Scientist: The target is an ArsR family transcriptional regulator from Hyphomicrobiales, with the sequence: MVENDIFRALADPTRRAIFEKLATGAMNASALREGMAISQPAMSQHLSVLRGAGLVREERQGRFVNYEVDPEGLAQIAQWLAKYRAYWPARIDALRDLLKGMDQ

The starting minibinder is: SAEGLTPAEKRERIRHVVQLEFIRIADAAMDAQAEGLSDEEVGERASEAERRARRAVRRKIRELQ

Structure prediction before any mutation:
Amino acid sequence: MVENDIFRALADPTRRAIFEKLATGAMNASALREGMAISQPAMSQHLSVLRGAGLVREERQGRFVNYEVDPEGLAQIAQWLAKYRAYWPARIDALRDLLKGMDQ
Amino acid sequence: SAEGLTPAEKRERIRHVVQLEFIRIADAAMDAQAEGLSDEEVGERASEAERRARRAVRRKIRELQ
Repeated sequence: MVENDIFRALADPTRRAIFEKLATGAMNASALREGMAISQPAMSQHLSVLRGAGLVREERQGRFVNYEVDPEGLAQIAQWLAKYRAYWPARIDALRDLLKGMDQ
Repeated sequence: SAEGLTPAEKRERIRHVVQLEFIRIADAAMDAQAEGLSDEEVGERASEAERRARRAVRRKIRELQ
């Protein structure tokens, strides 16, 4: 159910925004909340969901916690995306390549 | 110009852009899937997003040179 957990976690626009913000660098929950209209308990719940899906991991610095994108979560997203490469519109690409060859 | 950045800092900034743009490709695919599109159309949406992502990464590399 790991793929389903990732999809559920990223279906929420707020969690997508949090995840994208963490993509720019590790930060604590207070920094994440800057510019977002969400409460600390709501942020804590969002981070718990992202962590449970394997998308975010904690880094403890003493009694403080930073969050960062989990490389294993990115690897699983990449694995999922690879399924769709087989469905690229190959006929369109083949036509474009053929037309380029005719111009030669 | 990136005159104040070490090579390691430049690589880290590029890594963050690649990471963000990769997530945006996944977002496009997930949105298409939630719309009920076929696997082929999901793949086309992901391909479009990937092309945009490549341009954004190339732009960032140029900015840091």

Colleague: Every verdict on binding here comes from assessing the interface of a predicted structure, so structures and outcomes alike are computed rather than measured.

Scientist: The first candidate changes Asp39 to Leu and Glu40 to Trp in the binder's second helix. Asp39 rests against the target's Tyr84 and Tyr87, and Glu40 against Tyr87. What happens?

Colleague: The predicted effect is strongly negative, and the binder cannot be placed reliably on the target. Bulky hydrophobic groups may suit this spot less than the two acids, but the mutations cannot be judged separately.

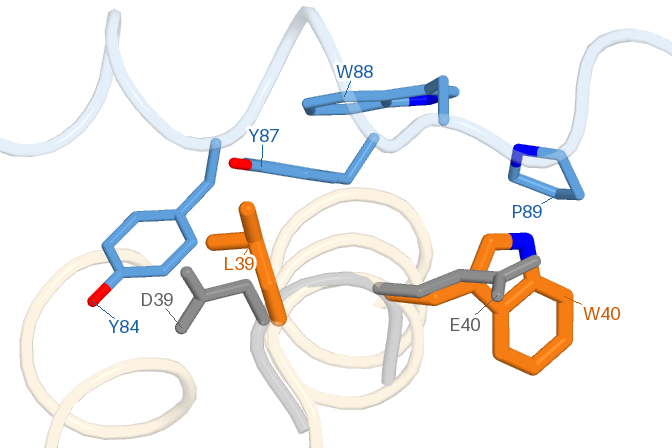
Asp39 to Leu and Glu40 to Trp are overlaid on the earlier pose near target Tyr84 and Tyr87, with old side chains gray, new ones orange and target residues blue. Dashes in these pictures mark polar contacts in a single prediction; the text follows the consensus of the predictions, so the two can differ.

Scientist: What about Gly43 to Asp in the same helix? The glycine only grazes the target's Tyr84 and Trp88.

Colleague: It ranks far lower than the start. The aspartate forms a salt bridge with target Arg85 and hydrogen bonds with Tyr87 and Trp88, but binder Gln19 and Leu20 lose interactions with target Ala23, and binder Phe22 leaves target Leu81. Making room for the side chain may pull the first helix out of position.

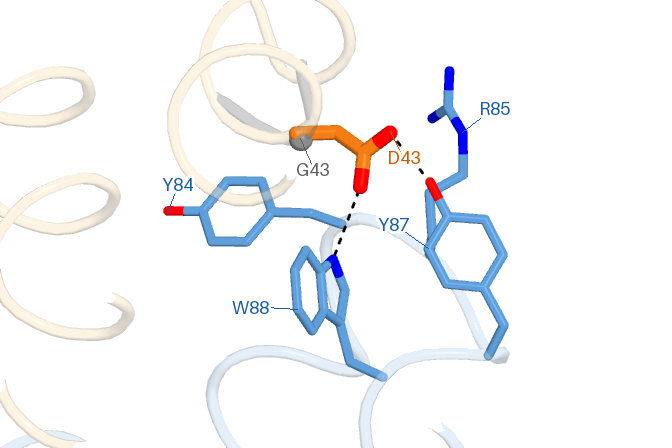
Gly43 to Asp is shown near target Tyr84, Arg85, Tyr87 and Trp88, with the old binder overlaid on the new pose.

Scientist: In the binder's first helix, Asp31 forms a salt bridge with target Arg16. How does Asp31 to Ala fare?

Colleague: It is predicted to weaken binding greatly, and no dependable bound arrangement emerges. Alanine cannot pair with the arginine's charge, which suggests that this bridge is an important anchor.

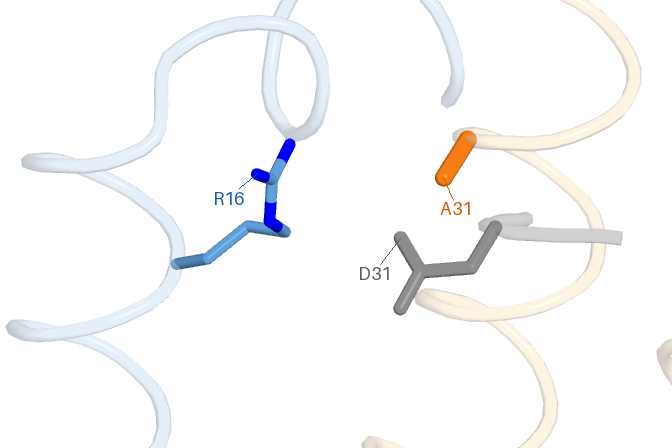
Asp31 to Ala is shown beside target Arg16.

Scientist: And Ala46 to Val, where the binder's second helix lies against target Trp88?

Colleague: That is a poorer predicted binder. Valine loses the tryptophan contact and only brushes target Leu81. Its branched side chain may be too wide for a spot where a methyl group fits.

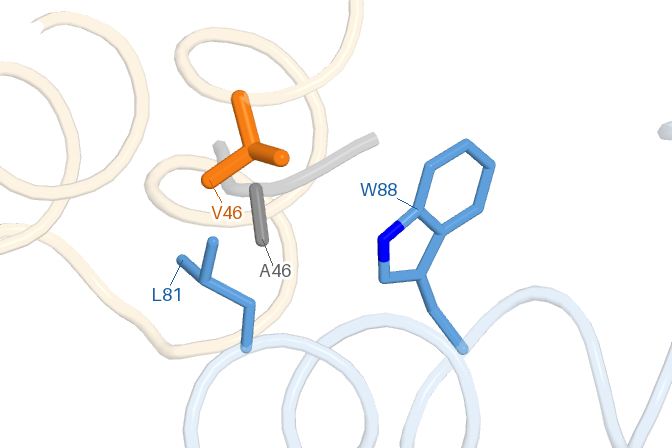
Ala46 to Val appears with target Leu81 and Trp88.

Scientist: Arg24, in the binder's first helix, makes marginal contact with target Glu20. What does Arg24 to His do?

Colleague: It is predicted to be tolerated, ranking about level, so the start remains the running best. Histidine is just as loosely associated with Glu20, and contacts elsewhere are both gained and lost. The arginine seems to contribute little in this setting.

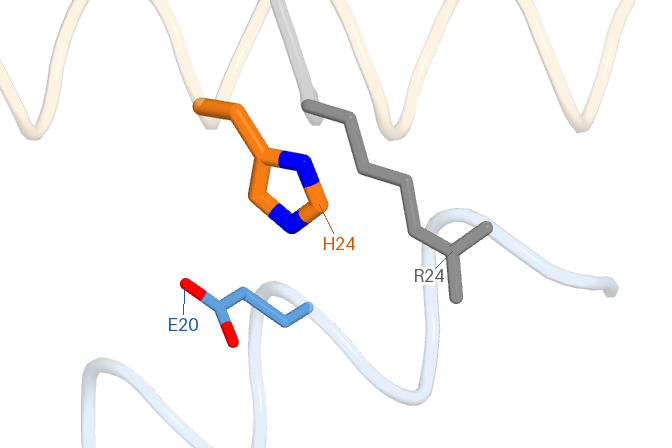
Arg24 to His is shown next to target Glu20.

Scientist: The next candidate combines Gln33 to His in the first helix with Ser47 to Gly in the second. The glutamine hydrogen-bonds to target Tyr84, and the serine sits against target Trp88.

Colleague: The predicted effect is positive, and this becomes the running best. His33 keeps the hydrogen bond and adds contact with target Trp80. Gly47 hardly reaches Trp88, but binder Ile25 and Glu50 now meet that ring, and binder Val18 meets target Leu98. Better packing around the tryptophans may explain the gain, though neither mutation can take the credit alone.

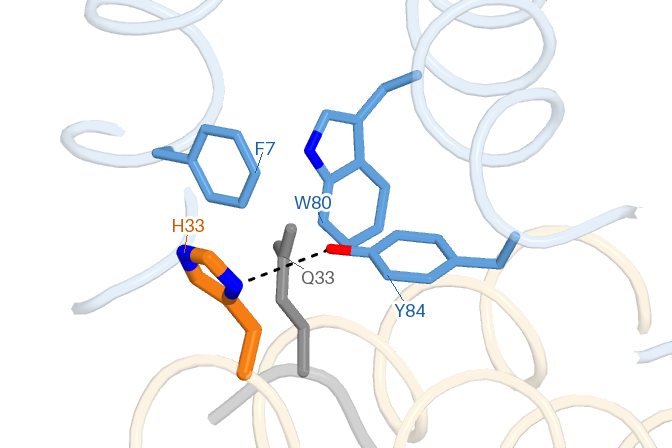
Gln33 to His is shown among target Phe7, Trp80 and Tyr84.

Scientist: Building on that, what about Asp31 to Val with Asp39 to Ser? The first aspartate pairs with target Arg16, and the second touches target Tyr84 and Tyr87.

Colleague: Together they are predicted to be very damaging. Serine retains both tyrosine contacts, while valine scarcely reaches Arg16. The missing salt bridge is a likely cause, given the alanine result, although serine may contribute.

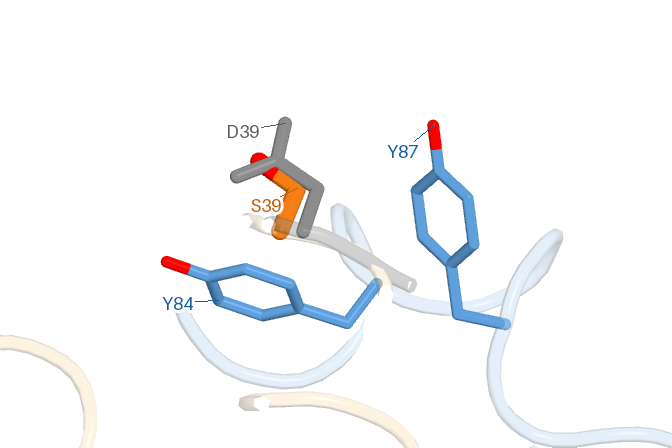
Asp39 to Ser appears beside target Tyr84 and Tyr87.

Scientist: Suppose Asp39 to Leu comes with Ala46 to Phe. These binder positions contact the two target tyrosines and target Trp88, respectively.

Colleague: That candidate ranks far below the running best, with no trustworthy placement from which to read contacts. Phenylalanine may crowd a site where even valine was unfavorable, but the loss of Asp39 could also matter.

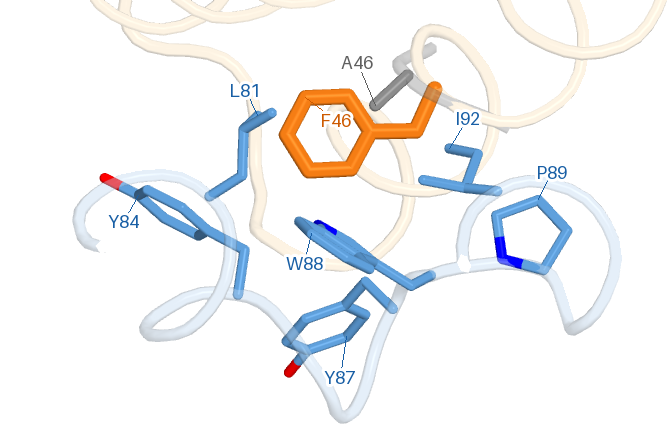
Ala46 to Phe is shown with target Leu81, Tyr84, Tyr87 and Trp88.

Scientist: Met30, in the binder's first helix, nestles against target Phe7, Leu10 and Trp80, while binder Glu40 touches target Tyr87. What follows from Met30 to His and Glu40 to Leu?

Colleague: Binding is predicted to weaken sharply. His30 keeps the aromatic contacts but loses Leu10, and Leu40 only skims Tyr87. Target Ala23 also trades its contacts with binder Gln19 for ones with binder His16. A polar ring probably fills the hydrophobic patch less well than flexible methionine, though that mutation is not isolated.

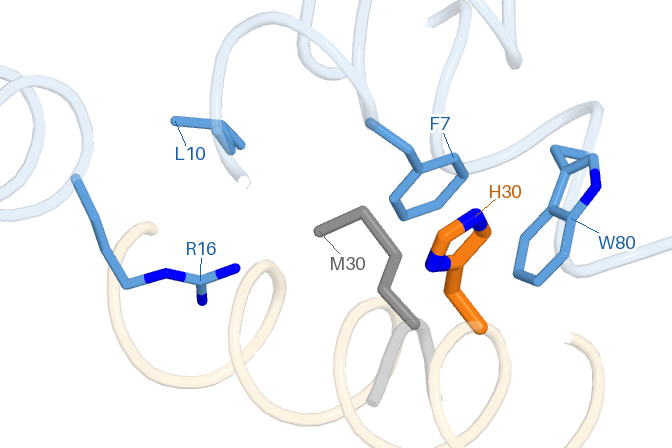
Met30 to His is shown among target Phe7, Leu10, Arg16 and Trp80.

Scientist: What about Gln19 to Met alone? This first-helix glutamine touches target Ala23, Val69 and Leu74, and hydrogen-bonds to the Ala23 backbone.

Colleague: It ranks lower. Methionine touches the same residues but lacks the hydrogen bond, and other contacts slip, including binder Ile23 against target Leu74. The glutamine's amide probably positions the helix in a way that packing alone cannot.

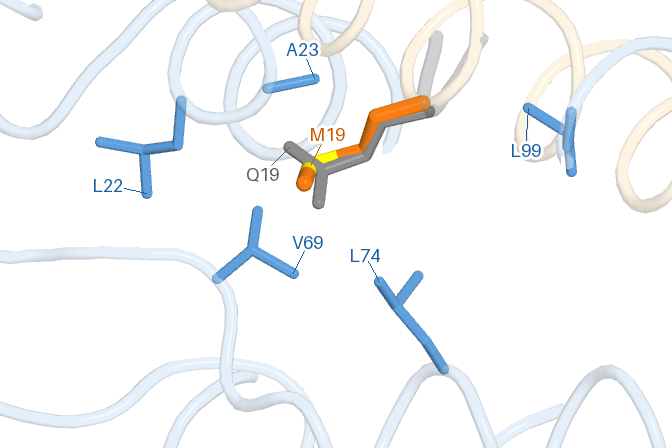
Gln19 to Met appears with target Ala23, Val69 and Leu74.

Scientist: Next are Ile23 to Met and Glu40 to Arg. The first-helix isoleucine lies against target Phe19 and Leu74, and the glutamate against target Tyr87.

Colleague: This is a much poorer predicted binder. Arg40 still meets Tyr87, but Met23 loses Leu74, and binder Gln19 loses its backbone hydrogen bond. Isoleucine's branched shape may help seat this region, though the charge reversal at position 40 could share the blame.

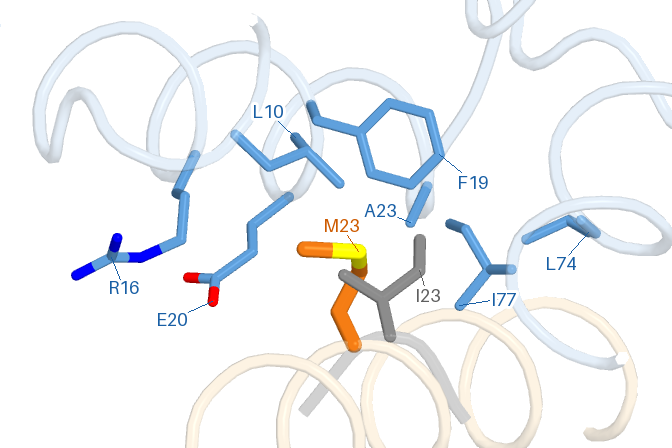
Ile23 to Met is shown near target Phe19, Ala23 and Leu74.

Scientist: Binder Ala29, in the first helix, touches target Trp80, as Ala46 does target Trp88. How do Ala29 to Asp and Ala46 to Ser fare?

Colleague: Their predicted effect is heavily negative, and the binder's position becomes uncertain. Burying a charge or a hydroxyl against these rings may cost favorable interactions with water, but either mutation could be responsible.

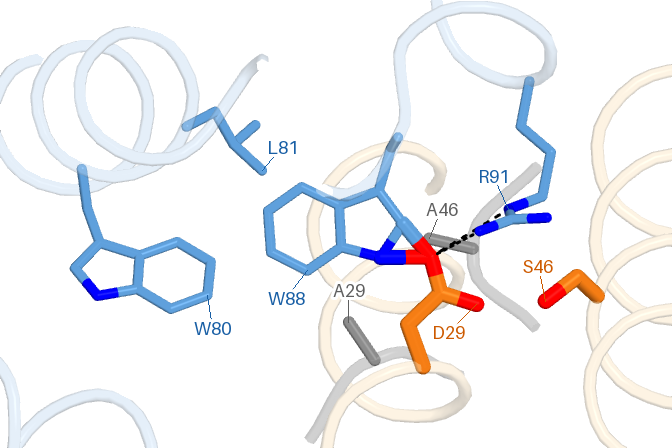
Ala29 to Asp and Ala46 to Ser appear with target Trp80, Leu81, Trp88 and Arg91.

Scientist: In the running best, first-helix Val18 contacts target Leu98 and Leu99. What does Val18 to Arg do?

Colleague: It is predicted to strengthen binding and is carried forward. The arginine has no stable partner on the target, and contacts from binder Ile14 to target Met102 and binder Glu50 to target Arg91 disappear. The contacts do not explain this gain.

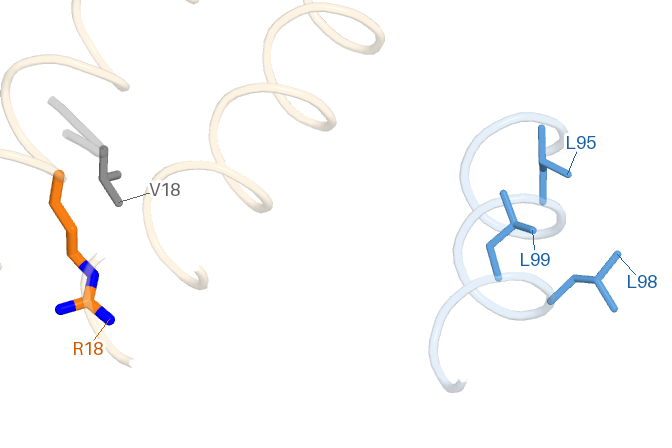
Val18 to Arg is shown near target Leu95, Leu98 and Leu99.

Scientist: And Ile25 to Ala? That first-helix isoleucine leans on target Trp88.

Colleague: The candidate ranks much lower. Alanine still reaches Trp88, while binder Gln19 loses its packing against target Ala23. The larger side chain probably fills space that supports the interface, so keeping a contact need not preserve its value.

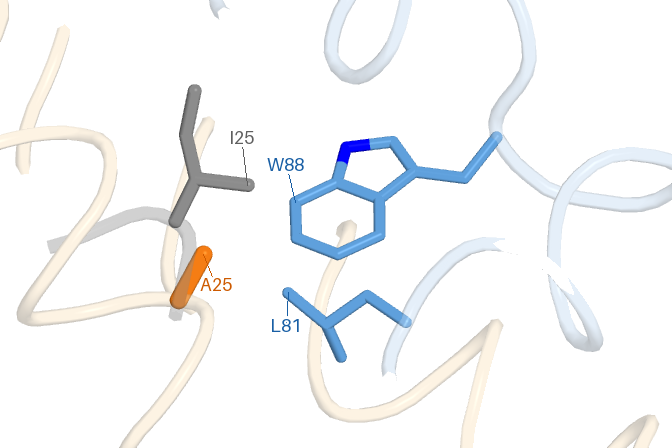
Ile25 to Ala appears beside target Leu81 and Trp88.

Scientist: Another candidate has Asp27 to Phe and Arg54 to Val. The first-helix aspartate forms a salt bridge with target Arg16 and lies near the like charge of target Glu20. The second-helix arginine has no consistent target contact.

Colleague: The pair is predicted to be advantageous and gives the new running best. Phe27 spreads across target Leu10, Arg16, Phe19 and Glu20, while Val54 just grazes target Ala94. Binder Arg24 gains a salt bridge with Glu20, and binder Met30 and His33 reach target Ile77 and Phe7, respectively. Added packing and relief of repulsion plausibly outweigh the lost bridge, especially as binder Asp31 still pairs with Arg16, but the valine may help too.

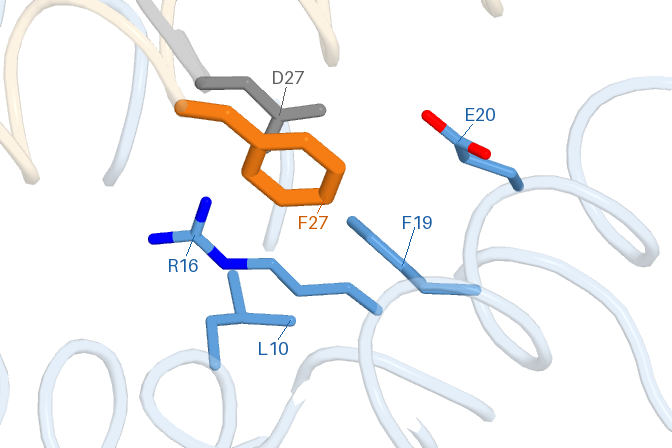
Asp27 to Phe is shown among target Leu10, Arg16, Phe19 and Glu20.

Scientist: What about Arg18 to Pro with Val54 to Arg? Binder Arg18 now lightly brushes target Leu98, Gly101 and Met102, and Val54 does the same to target Ala94.

Colleague: Predicted binding falls steeply. Pro18 makes no lasting contact, Arg54 sits near the positive charge of target Arg91, and binder Gln19 loses target Val69. Proline may distort the first helix, and the arginines may repel, but these effects cannot be separated.

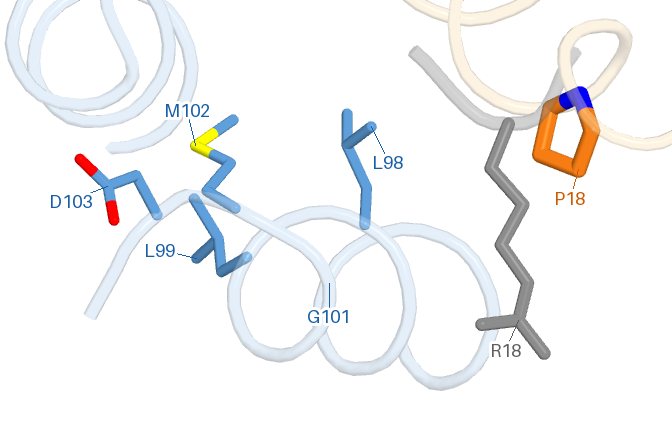
Arg18 to Pro appears near target Leu98, Leu99, Gly101 and Met102.

Scientist: How about Ala26 to Lys with Asp39 to Arg? The first-helix alanine is just within reach of target Ile77, Trp80 and Leu81, and the aspartate rests against target Tyr84 and Tyr87.

Colleague: That combination is predicted to be severely damaging. Lys26 presses against target Ile77 and Ala78, and Arg39 keeps both tyrosines. New contacts form toward the target's C-terminus, but binder Gln19 comes away from target Ala23 and Val69. A long, charged residue in a tight hydrophobic space may shift the binder, and replacing Asp39 may add to the cost.

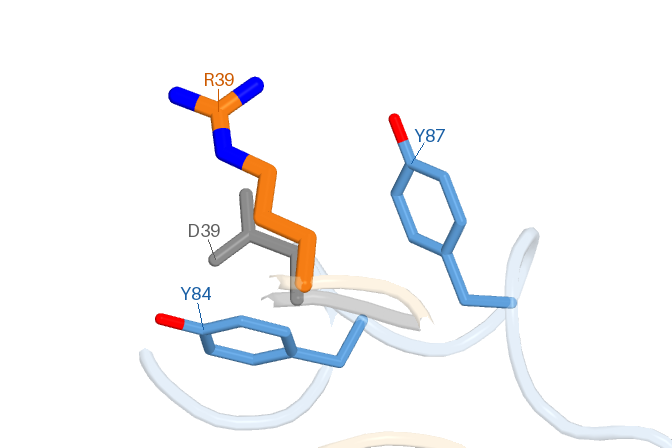
Asp39 to Arg is shown beside target Tyr84 and Tyr87.

Scientist: Which design is best overall?

Colleague: It is the one carrying Val18 to Arg, Asp27 to Phe, Gln33 to His, Ser47 to Gly and Arg54 to Val. It ranks far higher than the start, and its interface is predicted with confidence. Its sequence is: SAEGLTPAEKRERIRHVRQLEFIRIAFAAMDAHAEGLSDEEVGERAGEAERRAVRAVRRKIRELQ

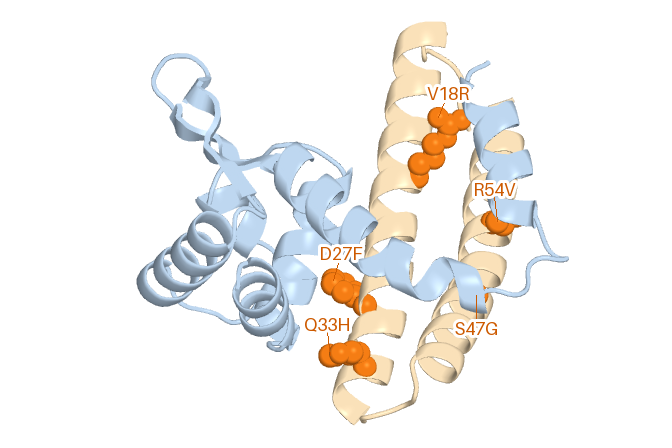
The whole final complex is shown with the target pale blue, the binder pale orange and the side chains that differ from the start as orange spheres.

Scientist: So what does this target want from a binder?

Colleague: The predictions favor a hydrophobic face on the first helix, held by polar anchors. Binder Phe22, Ile23, Phe27 and Met30 cover a target surface that includes Phe7, Leu10, Phe19, Leu74 and Ile77. The anchors are an amide at binder position 19, for the backbone of target Ala23, and an acid at 31, for target Arg16, each supported by a single mutation.

Around target Trp88, they favor a substantial hydrophobic side chain at binder position 25 and small residues at 43 and 46. Binder Ala29 and His33 meet target Trp80. Binder Asp39 and Glu40 look worth keeping beside the target's tyrosines, though they only change alongside other mutations, and arginine is preferred to valine at 18 for unclear reasons.

The predictions argue against removing the anchors or enlarging those small residues. More tentatively, they disfavor charged or polar groups at binder positions 26, 29 and 30, proline within the first helix, and like charges near target Glu20 or Arg91. Candidates that gain contacts while loosening binder Gln19 from target Ala23 consistently rank lower.